The target is a DUF5071 domain-containing protein from Chitinophaga.

Target sequence: MKYPPFVPAHKSDEEAIKLLRKTEWSKARPYAMALLEWLQDINSPHFNPIYNYLMPYIHELGAEFCEVFRSDDNIWKTNCIYLLEKARAPLSDTNLLALLMRIATDPTPGEICDDTAQAARELAEEWNLL

Starting minibinder: MALSKFEQGFAEAVERNKAREQAVHEAVFAEMGVDDPEFGKEVIEDAYKELSPPSGQDRSGDAAVIRKVIRARRAA

Predicted starting complex, target first:
Amino acid sequence: MKYPPFVPAHKSDEEAIKLLRKTEWSKARPYAMALLEWLQDINSPHFNPIYNYLMPYIHELGAEFCEVFRSDDNIWKTNCIYLLEKARAPLSDTNLLALLMRIATDPTPGEICDDTAQAARELAEEWNLL
Amino acid sequence: MALSKFEQGFAEAVERNKAREQAVHEAVFAEMGVDDPEFGKEVIEDAYKELSPPSGQDRSGDAAVIRKVIRARRAA
Repeated sequence: MKYPPFVPAHKSDEEAIKLLRKTEWSKARPYAMALLEWLQDINSPHFNPIYNYLMPYIHELGAEFCEVFRSDDNIWKTNCIYLLEKARAPLSDTNLLALLMRIATDPTPGEICDDTAQAARELAEEWNLL
Repeated sequence: MALSKFEQGFAEAVERNKAREQAVHEAVFAEMGVDDPEFGKEVIEDAYKELSPPSGQDRSGDAAVIRKVIRARRAA
């Protein structure tokens, strides 16, 4: 799949970030999953710009967050939980809520080790699901 | 004044992942005999031009790219 120029191609792709900031959400929306992939490493140079760009649109991204929570990348799950907290209210996607509750209440050992379970429990409590 | 649990968790994740990344850099530099800080910095800058979205969980891809860059610079 070929990505538009506002999706970074590598860690040094600052031009992509400059373009992303000017890109209307309707154009970026189809590539939200590719943008979320840049949230796998909280220390990536692109983490904060992409995190901040996505923040107003969290409520539209239930399906994408479900893909993250089904993955094996527990640190990515934890980072996305931090983003989800910025929504200030539960998303309506019932599949996402079920996956969050599974992590909060029946975590894998990796989800415990990478603090994913703790973050999920705290978010579930904030959202009044526990 | 006081940070929320999520703000505390985020700040701790930043520090933990910074330490993980630095440990990978230091391990590869020790393995390959890189002891000049300016050369090491140039290696990381070049590596960043080749790194796609890395996993914070598995940095073995970072190490492979850093080794490749070191070898390429020494051959030039």

Every structure and every effect on binding described here comes from computation, not experiment.

The first variant, R20F, sharply reduces predicted binding. Arg20, in the binder's first helix, forms a salt bridge with the target's Asp114. Phenylalanine has no charge to offer that carboxylate, and the variant cannot be placed on the target with confidence, so the starting design remains the running best.

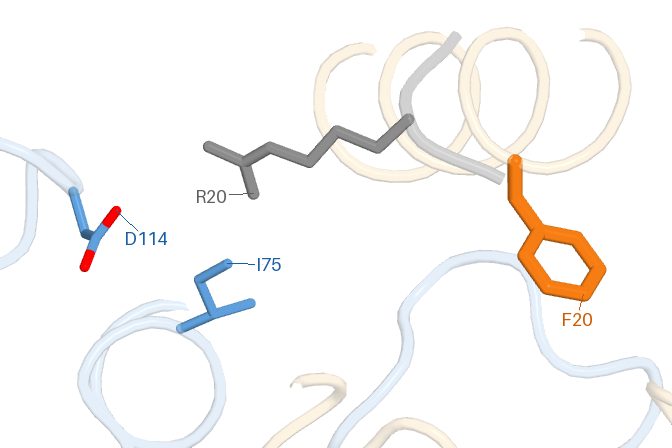
R20F laid onto the earlier design's pose near target Ile75 and Asp114, with the old side chain gray, the new one orange and target residues blue. In every panel, a dashed line is a polar contact in that particular model; the discussion ignores those that don't recur across predictions.

F10E, in the same helix, lowers predicted affinity. The binder's Phe10 rests against a largely hydrophobic patch of target Ile42, Phe47, Tyr51 and Tyr82. Glutamate hydrogen-bonds to Tyr51 but packs only against Tyr82, probably a poor exchange for the ring.

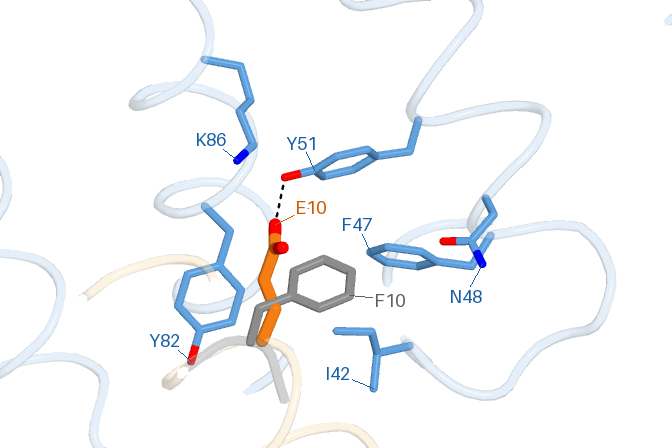
F10E with target Ile42, Phe47, Tyr51 and Tyr82.

F10W+E45L is predicted to be harmful. Tryptophan keeps all four of Phe10's partners, while position 45, in the binder's second helix, only grazes target Ser12 as either glutamate or leucine. The contacts do not explain the loss.

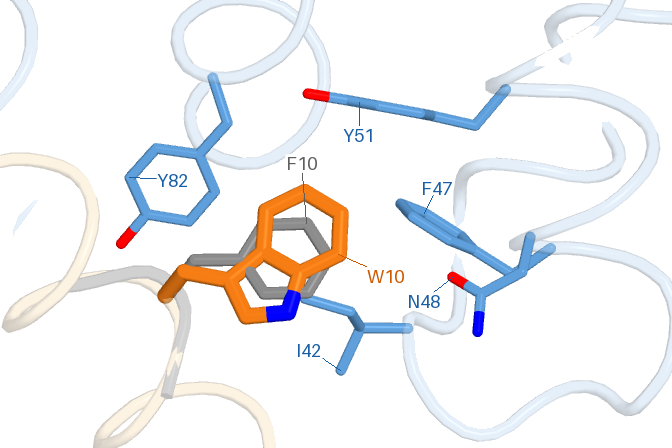
F10W beside target Ile42, Phe47, Tyr51 and Tyr82.

With K18W+Q57Y, predicted binding is essentially unchanged. Binder position 18 keeps its backbone hydrogen bond to target Asn43. In the binder's loop, Gln57 hydrogen-bonds to the backbone of target Asp72 and Asn74; tyrosine gives up those bonds and packs against Ile75 and Asp114. The binder's Asn17 also gains contacts, so gains and losses may cancel. Neither change is kept.

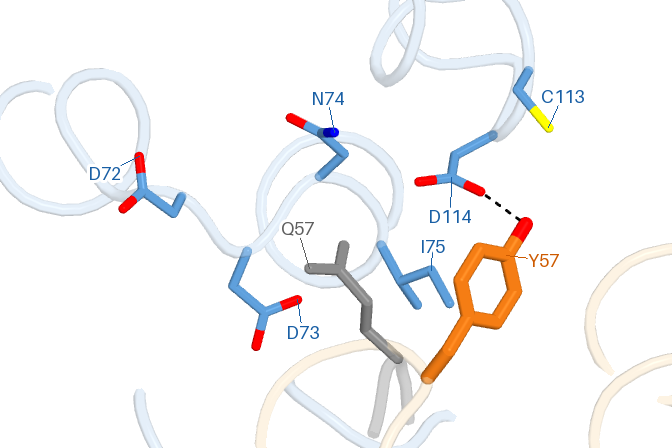
Q57Y with target Asp72, Asn74, Ile75 and Asp114.

Predicted affinity is far lower with F6Y. Phe6, early in the binder's first helix, packs against target Glu85, Glu122 and Leu123. Tyrosine adds just a hydroxyl, yet no reliable pose emerges, perhaps because the site has little room for a polar group at the ring's tip.

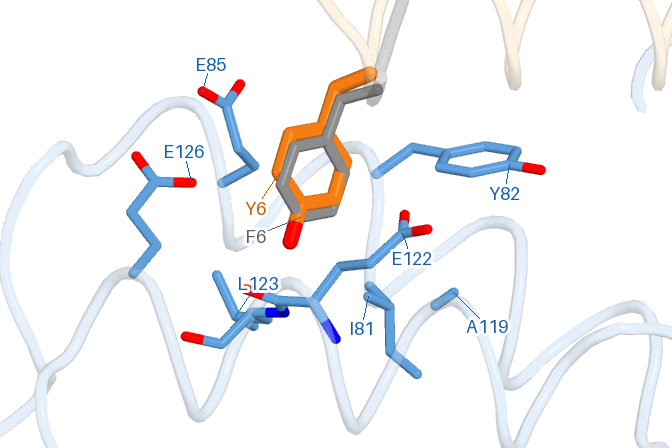
F6Y among target Tyr82, Glu85, Glu122 and Leu123.

A13R+K49E greatly reduces predicted binding. The binder's Ala13 lightly touches target Ile42, Asn43 and Tyr82, and its Lys49 brushes His10 and Ser12. Arginine might crowd the first site, or the charge reversal might disturb the second, but the modelled complex is too uncertain to tell.

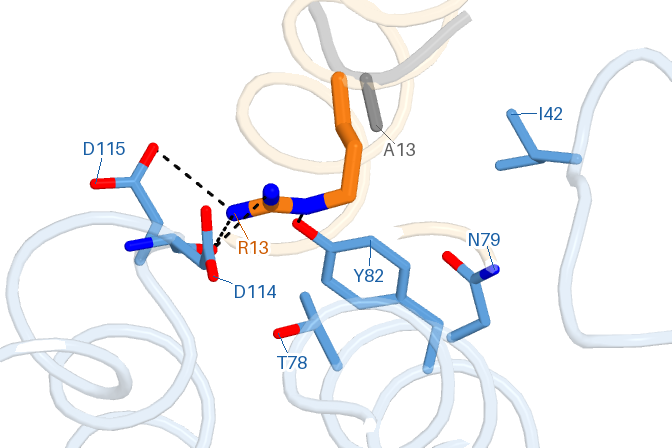
A13R near target Ile42, Tyr82 and Asp115.

F10I is predicted to be very harmful. Of Phe10's four target partners, isoleucine retains only Tyr82. Hydrophobicity alone appears insufficient: a short side chain that branches close to the backbone probably cannot span this patch.

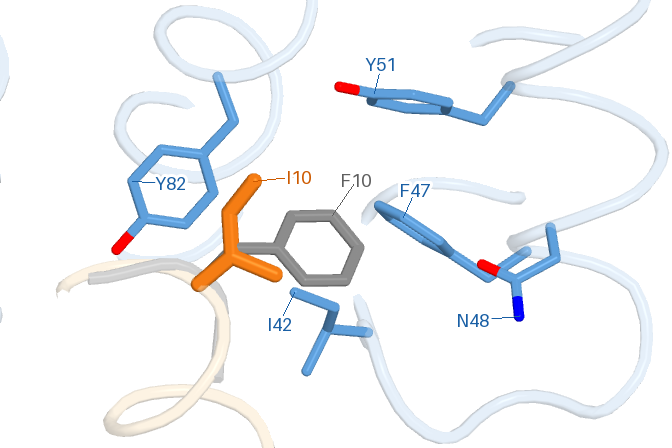
F10I facing target Ile42, Phe47, Tyr51 and Tyr82.

For F10L+K18M, predicted affinity is much lower. Leucine reaches target Ile42 and Tyr82 but misses Phe47 and Tyr51. Methionine packs against target Asn43 in place of Lys18's backbone hydrogen bond, and the binder's Gln57 loses its packing on Ile75. Thinner coverage of the hydrophobic patch may contribute, though the two changes cannot be separated.

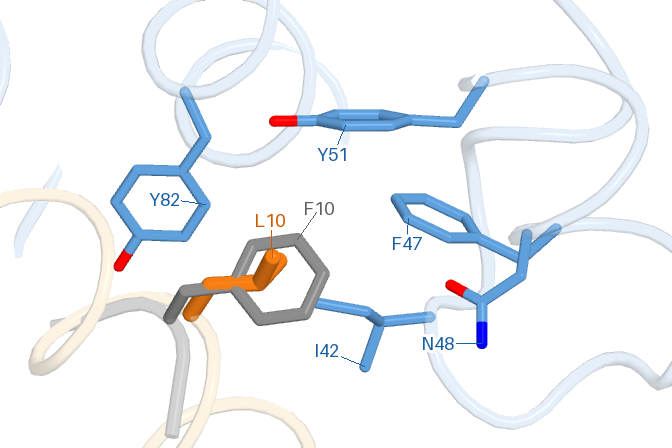
F10L with target Ile42, Phe47, Tyr51 and Tyr82.

F6R+R59H reduces predicted binding severely. It replaces the ring lying against target Leu123 with a charged chain, and removes the binder loop's Arg59, which sits near the like-charged target Lys11 but forms a salt bridge with Asp41. Either loss could matter, and there is no trustworthy pose to inspect.

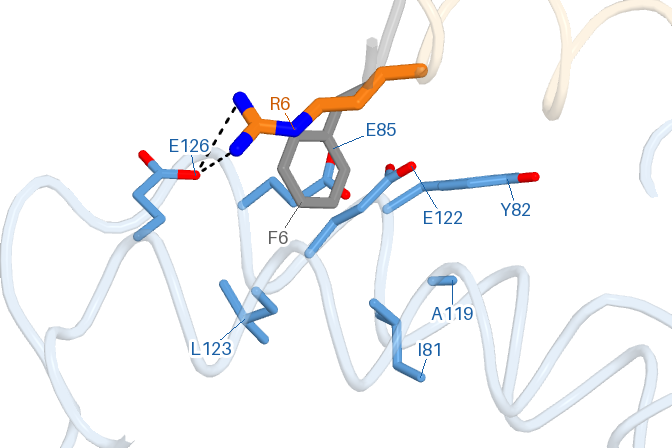
F6R near target Glu85, Glu122 and Leu123.

E21D+S55R leaves predicted affinity far lower. Aspartate, one carbon shorter than the binder's Glu21, loses the salt bridge to target Lys11 while staying near the negative Asp41. In the loop, arginine gives up Ser55's hydrogen bond to target Asp73 and merely skims Gln40. The bonds from binder Arg20 to Asp114 and binder Gly56 to Gln40 also vanish, suggesting a wider disturbance.

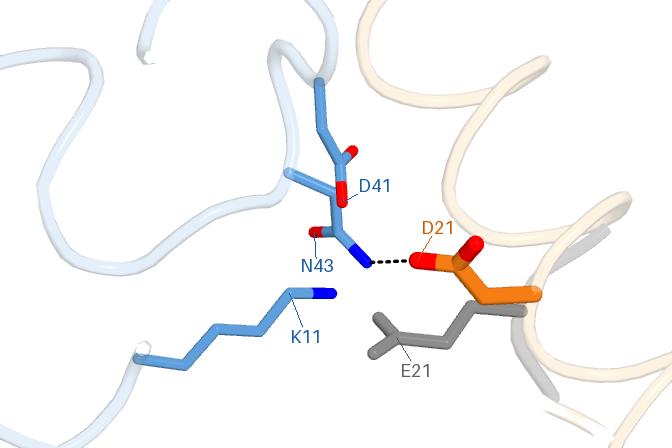
E21D with target Lys11, Asp41 and Asn43.

F10Y+Y48R is predicted to be harmful. Tyrosine preserves Phe10's packing and adds a hydrogen bond to the target's Asn48. In the binder's second helix, Tyr48 makes backbone hydrogen bonds with target Lys11 and Ser12 and packs against Lys11 and Pro45; arginine keeps only the Lys11 contacts. The lost Ser12 bond is a plausible cause, although the new hydroxyl could also carry a cost.

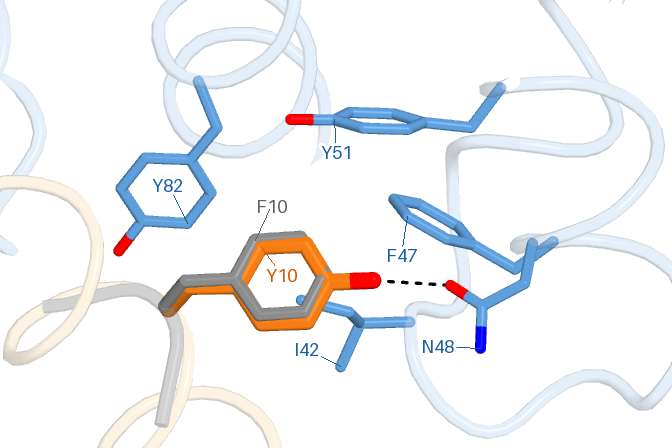
F10Y with target Ile42, Phe47, Asn48, Tyr51 and Tyr82.

Predicted binding is reduced by P53K+R59N, both in the binder's loop. Pro53 packs against target Glu37 and Trp38, whereas lysine makes only glancing contact with Lys11 and Trp38. Asparagine loses Arg59's salt bridge to target Asp41 and finds no steady partner. A new bridge from binder Asp62 to target Lys11 apparently cannot compensate.

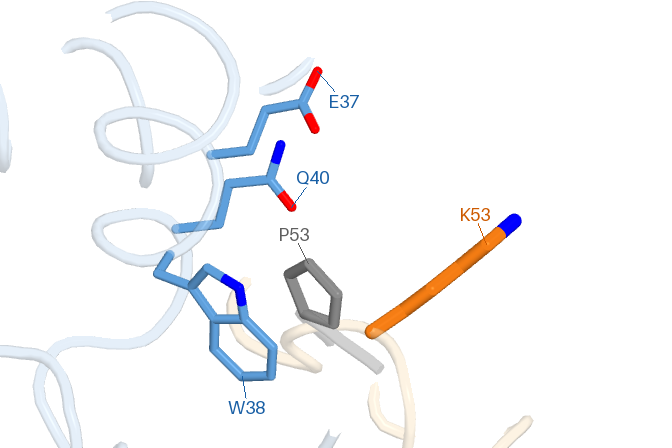
P53K beside target Glu37, Trp38 and Gln40.

With Y48N+G56A, predicted binding is improved. The binder's new Asn48 drops the packing on target Pro45, but keeps both backbone bonds to Lys11 and Ser12 and adds a hydrogen bond involving His10. Alanine trades Gly56's backbone bond to target Gln40 for packing against Asp41 and Ile75, a use for its added methyl group. Either change could be responsible, and both enter the running best.

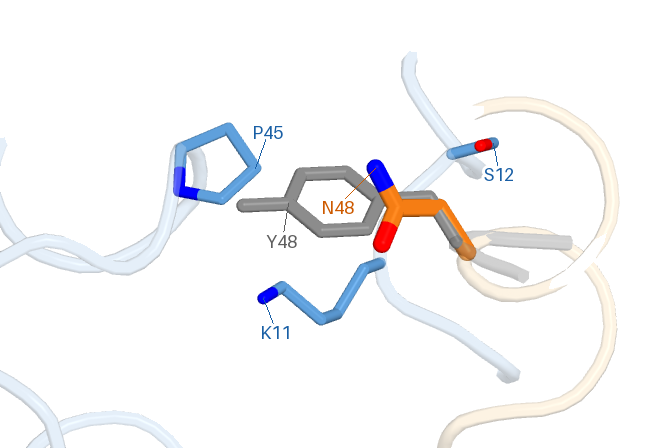
Y48N with target Lys11, Ser12 and Pro45.

N17S gives higher predicted affinity and is carried forward. In the running best, the binder's Asn17 hydrogen-bonds to target Asp41 and Asn43 and packs against Ile42 and Asn43. Serine keeps only the Asp41 bond, and binder Lys18 also lets go of Asn43, while binder Phe6 gains packing on Tyr82. The smaller side chain may let the helix settle more comfortably, though the contacts alone do not establish why it helps.

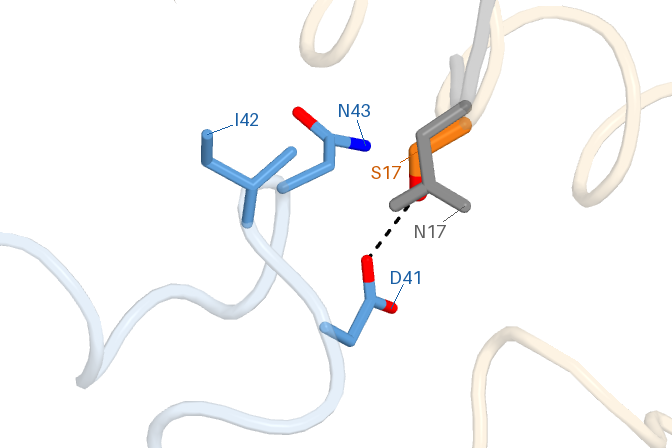
N17S next to target Asp41, Ile42 and Asn43.

R20W+L51K is predicted to be highly harmful, and its pose is uncertain. By now the binder's Arg20 only brushes target Ile75, so a broken salt bridge is not the explanation. Tryptophan may fit poorly there, or swapping the loop's Leu51 for lysine may set a positive charge against target Lys11, which the leucine packs against.

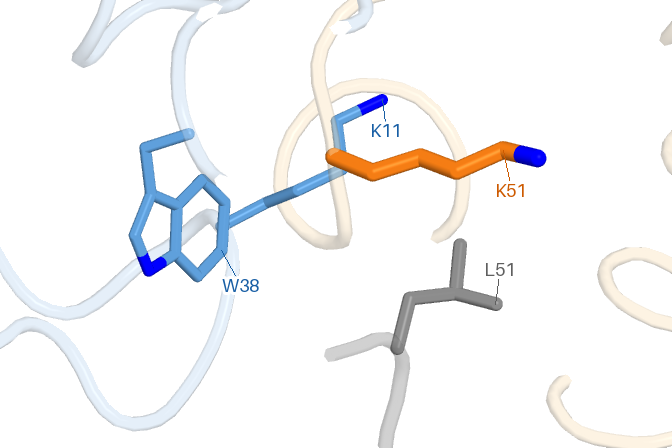
L51K laid onto the earlier design's pose near target Lys11 and Trp38.

On its own, F6R lowers predicted affinity relative to the running best. Arginine packs against target Glu85 and forms a salt bridge with it, but loses Phe6's contacts with Tyr82, Glu122 and Leu123 and approaches the positive Lys86. Despite its acidic residues, this site seems to prefer a nonpolar ring.

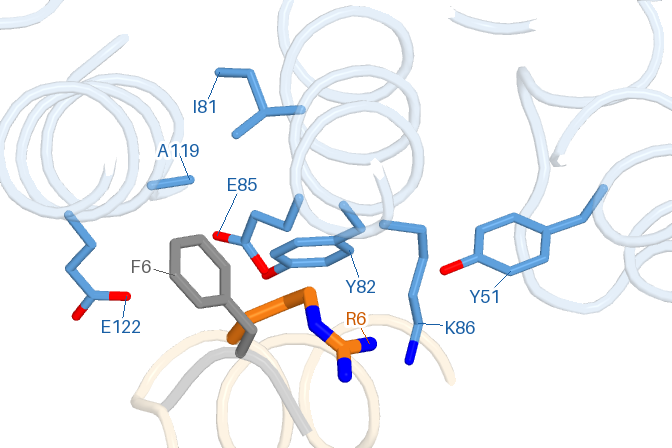
F6R with target Tyr82, Glu85, Lys86 and Glu122.

F10M+P53F improves predicted binding, and both changes are kept. Long, flexible methionine loses target Phe47 but still reaches Ile42, Tyr51 and Tyr82. Phenylalanine retains Pro53's contacts with target Glu37 and Trp38, extends to Tyr3 and Ala34, and adds a backbone hydrogen bond to Gln40. That broader packing is a likely source of the gain, though neither change is tested alone.

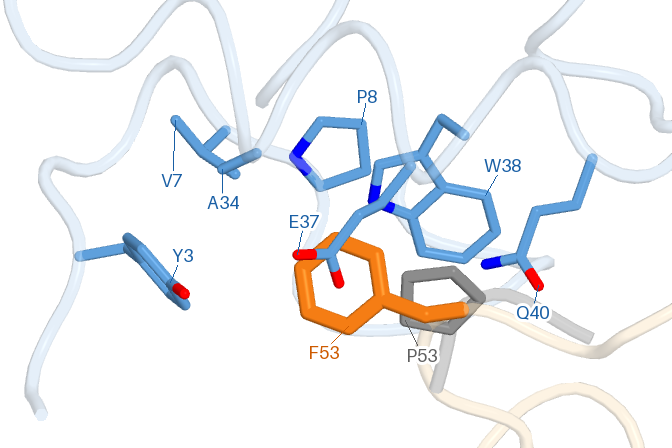
P53F among target Tyr3, Ala34, Glu37, Trp38 and Gln40.

The best design overall combines F10M, N17S, Y48N, P53F and G56A. It has a confidently modelled interface and much higher predicted affinity than the start.

Final sequence: MALSKFEQGMAEAVERSKAREQAVHEAVFAEMGVDDPEFGKEVIEDANKELSFPSAQDRSGDAAVIRKVIRARRAA

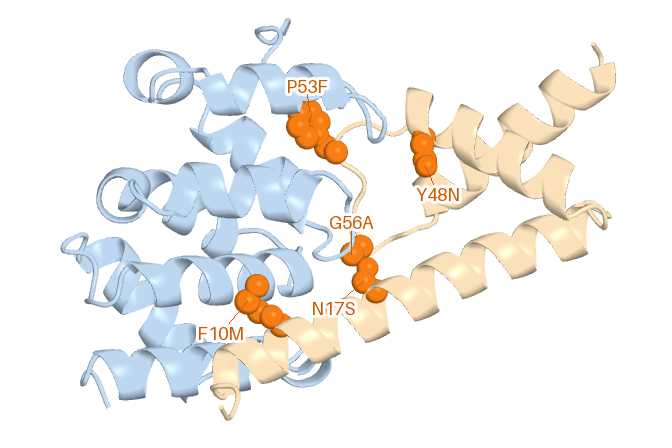
The final complex, with the target pale blue, the binder pale orange and side chains that differ from the start as orange spheres.

Along the binder's first helix, the predictions favor phenylalanine at position 6, against target Tyr82, Glu85, Glu122 and Leu123, over tyrosine or arginine. Position 10 suits a hydrophobic side chain that spans target Ile42, Tyr51 and Tyr82, such as phenylalanine or methionine, while isoleucine and glutamate fare poorly. Reach is no guarantee, since tryptophan and tyrosine both appear in paired variants that lose ground. Position 17 favors a small serine bonding to target Asp41, and aromatic residues at position 20 are best avoided.

In the second helix and loop, the favored design holds target Lys11 and Ser12 through the backbone of binder Asn48, with binder Leu51 also against Lys11. It places an aromatic ring at position 53 against target Tyr3 and Trp38, and an alanine at 56 against Ile75, although the support for these choices comes from paired changes. It also retains salt bridges from binder Arg16, Glu21 and Arg59 to target Asp115, Lys11 and Asp41, respectively. Long positive side chains at binder positions 13, 48, 51, 53 and 55 deserve caution, as each appears only in a paired variant with reduced predicted binding.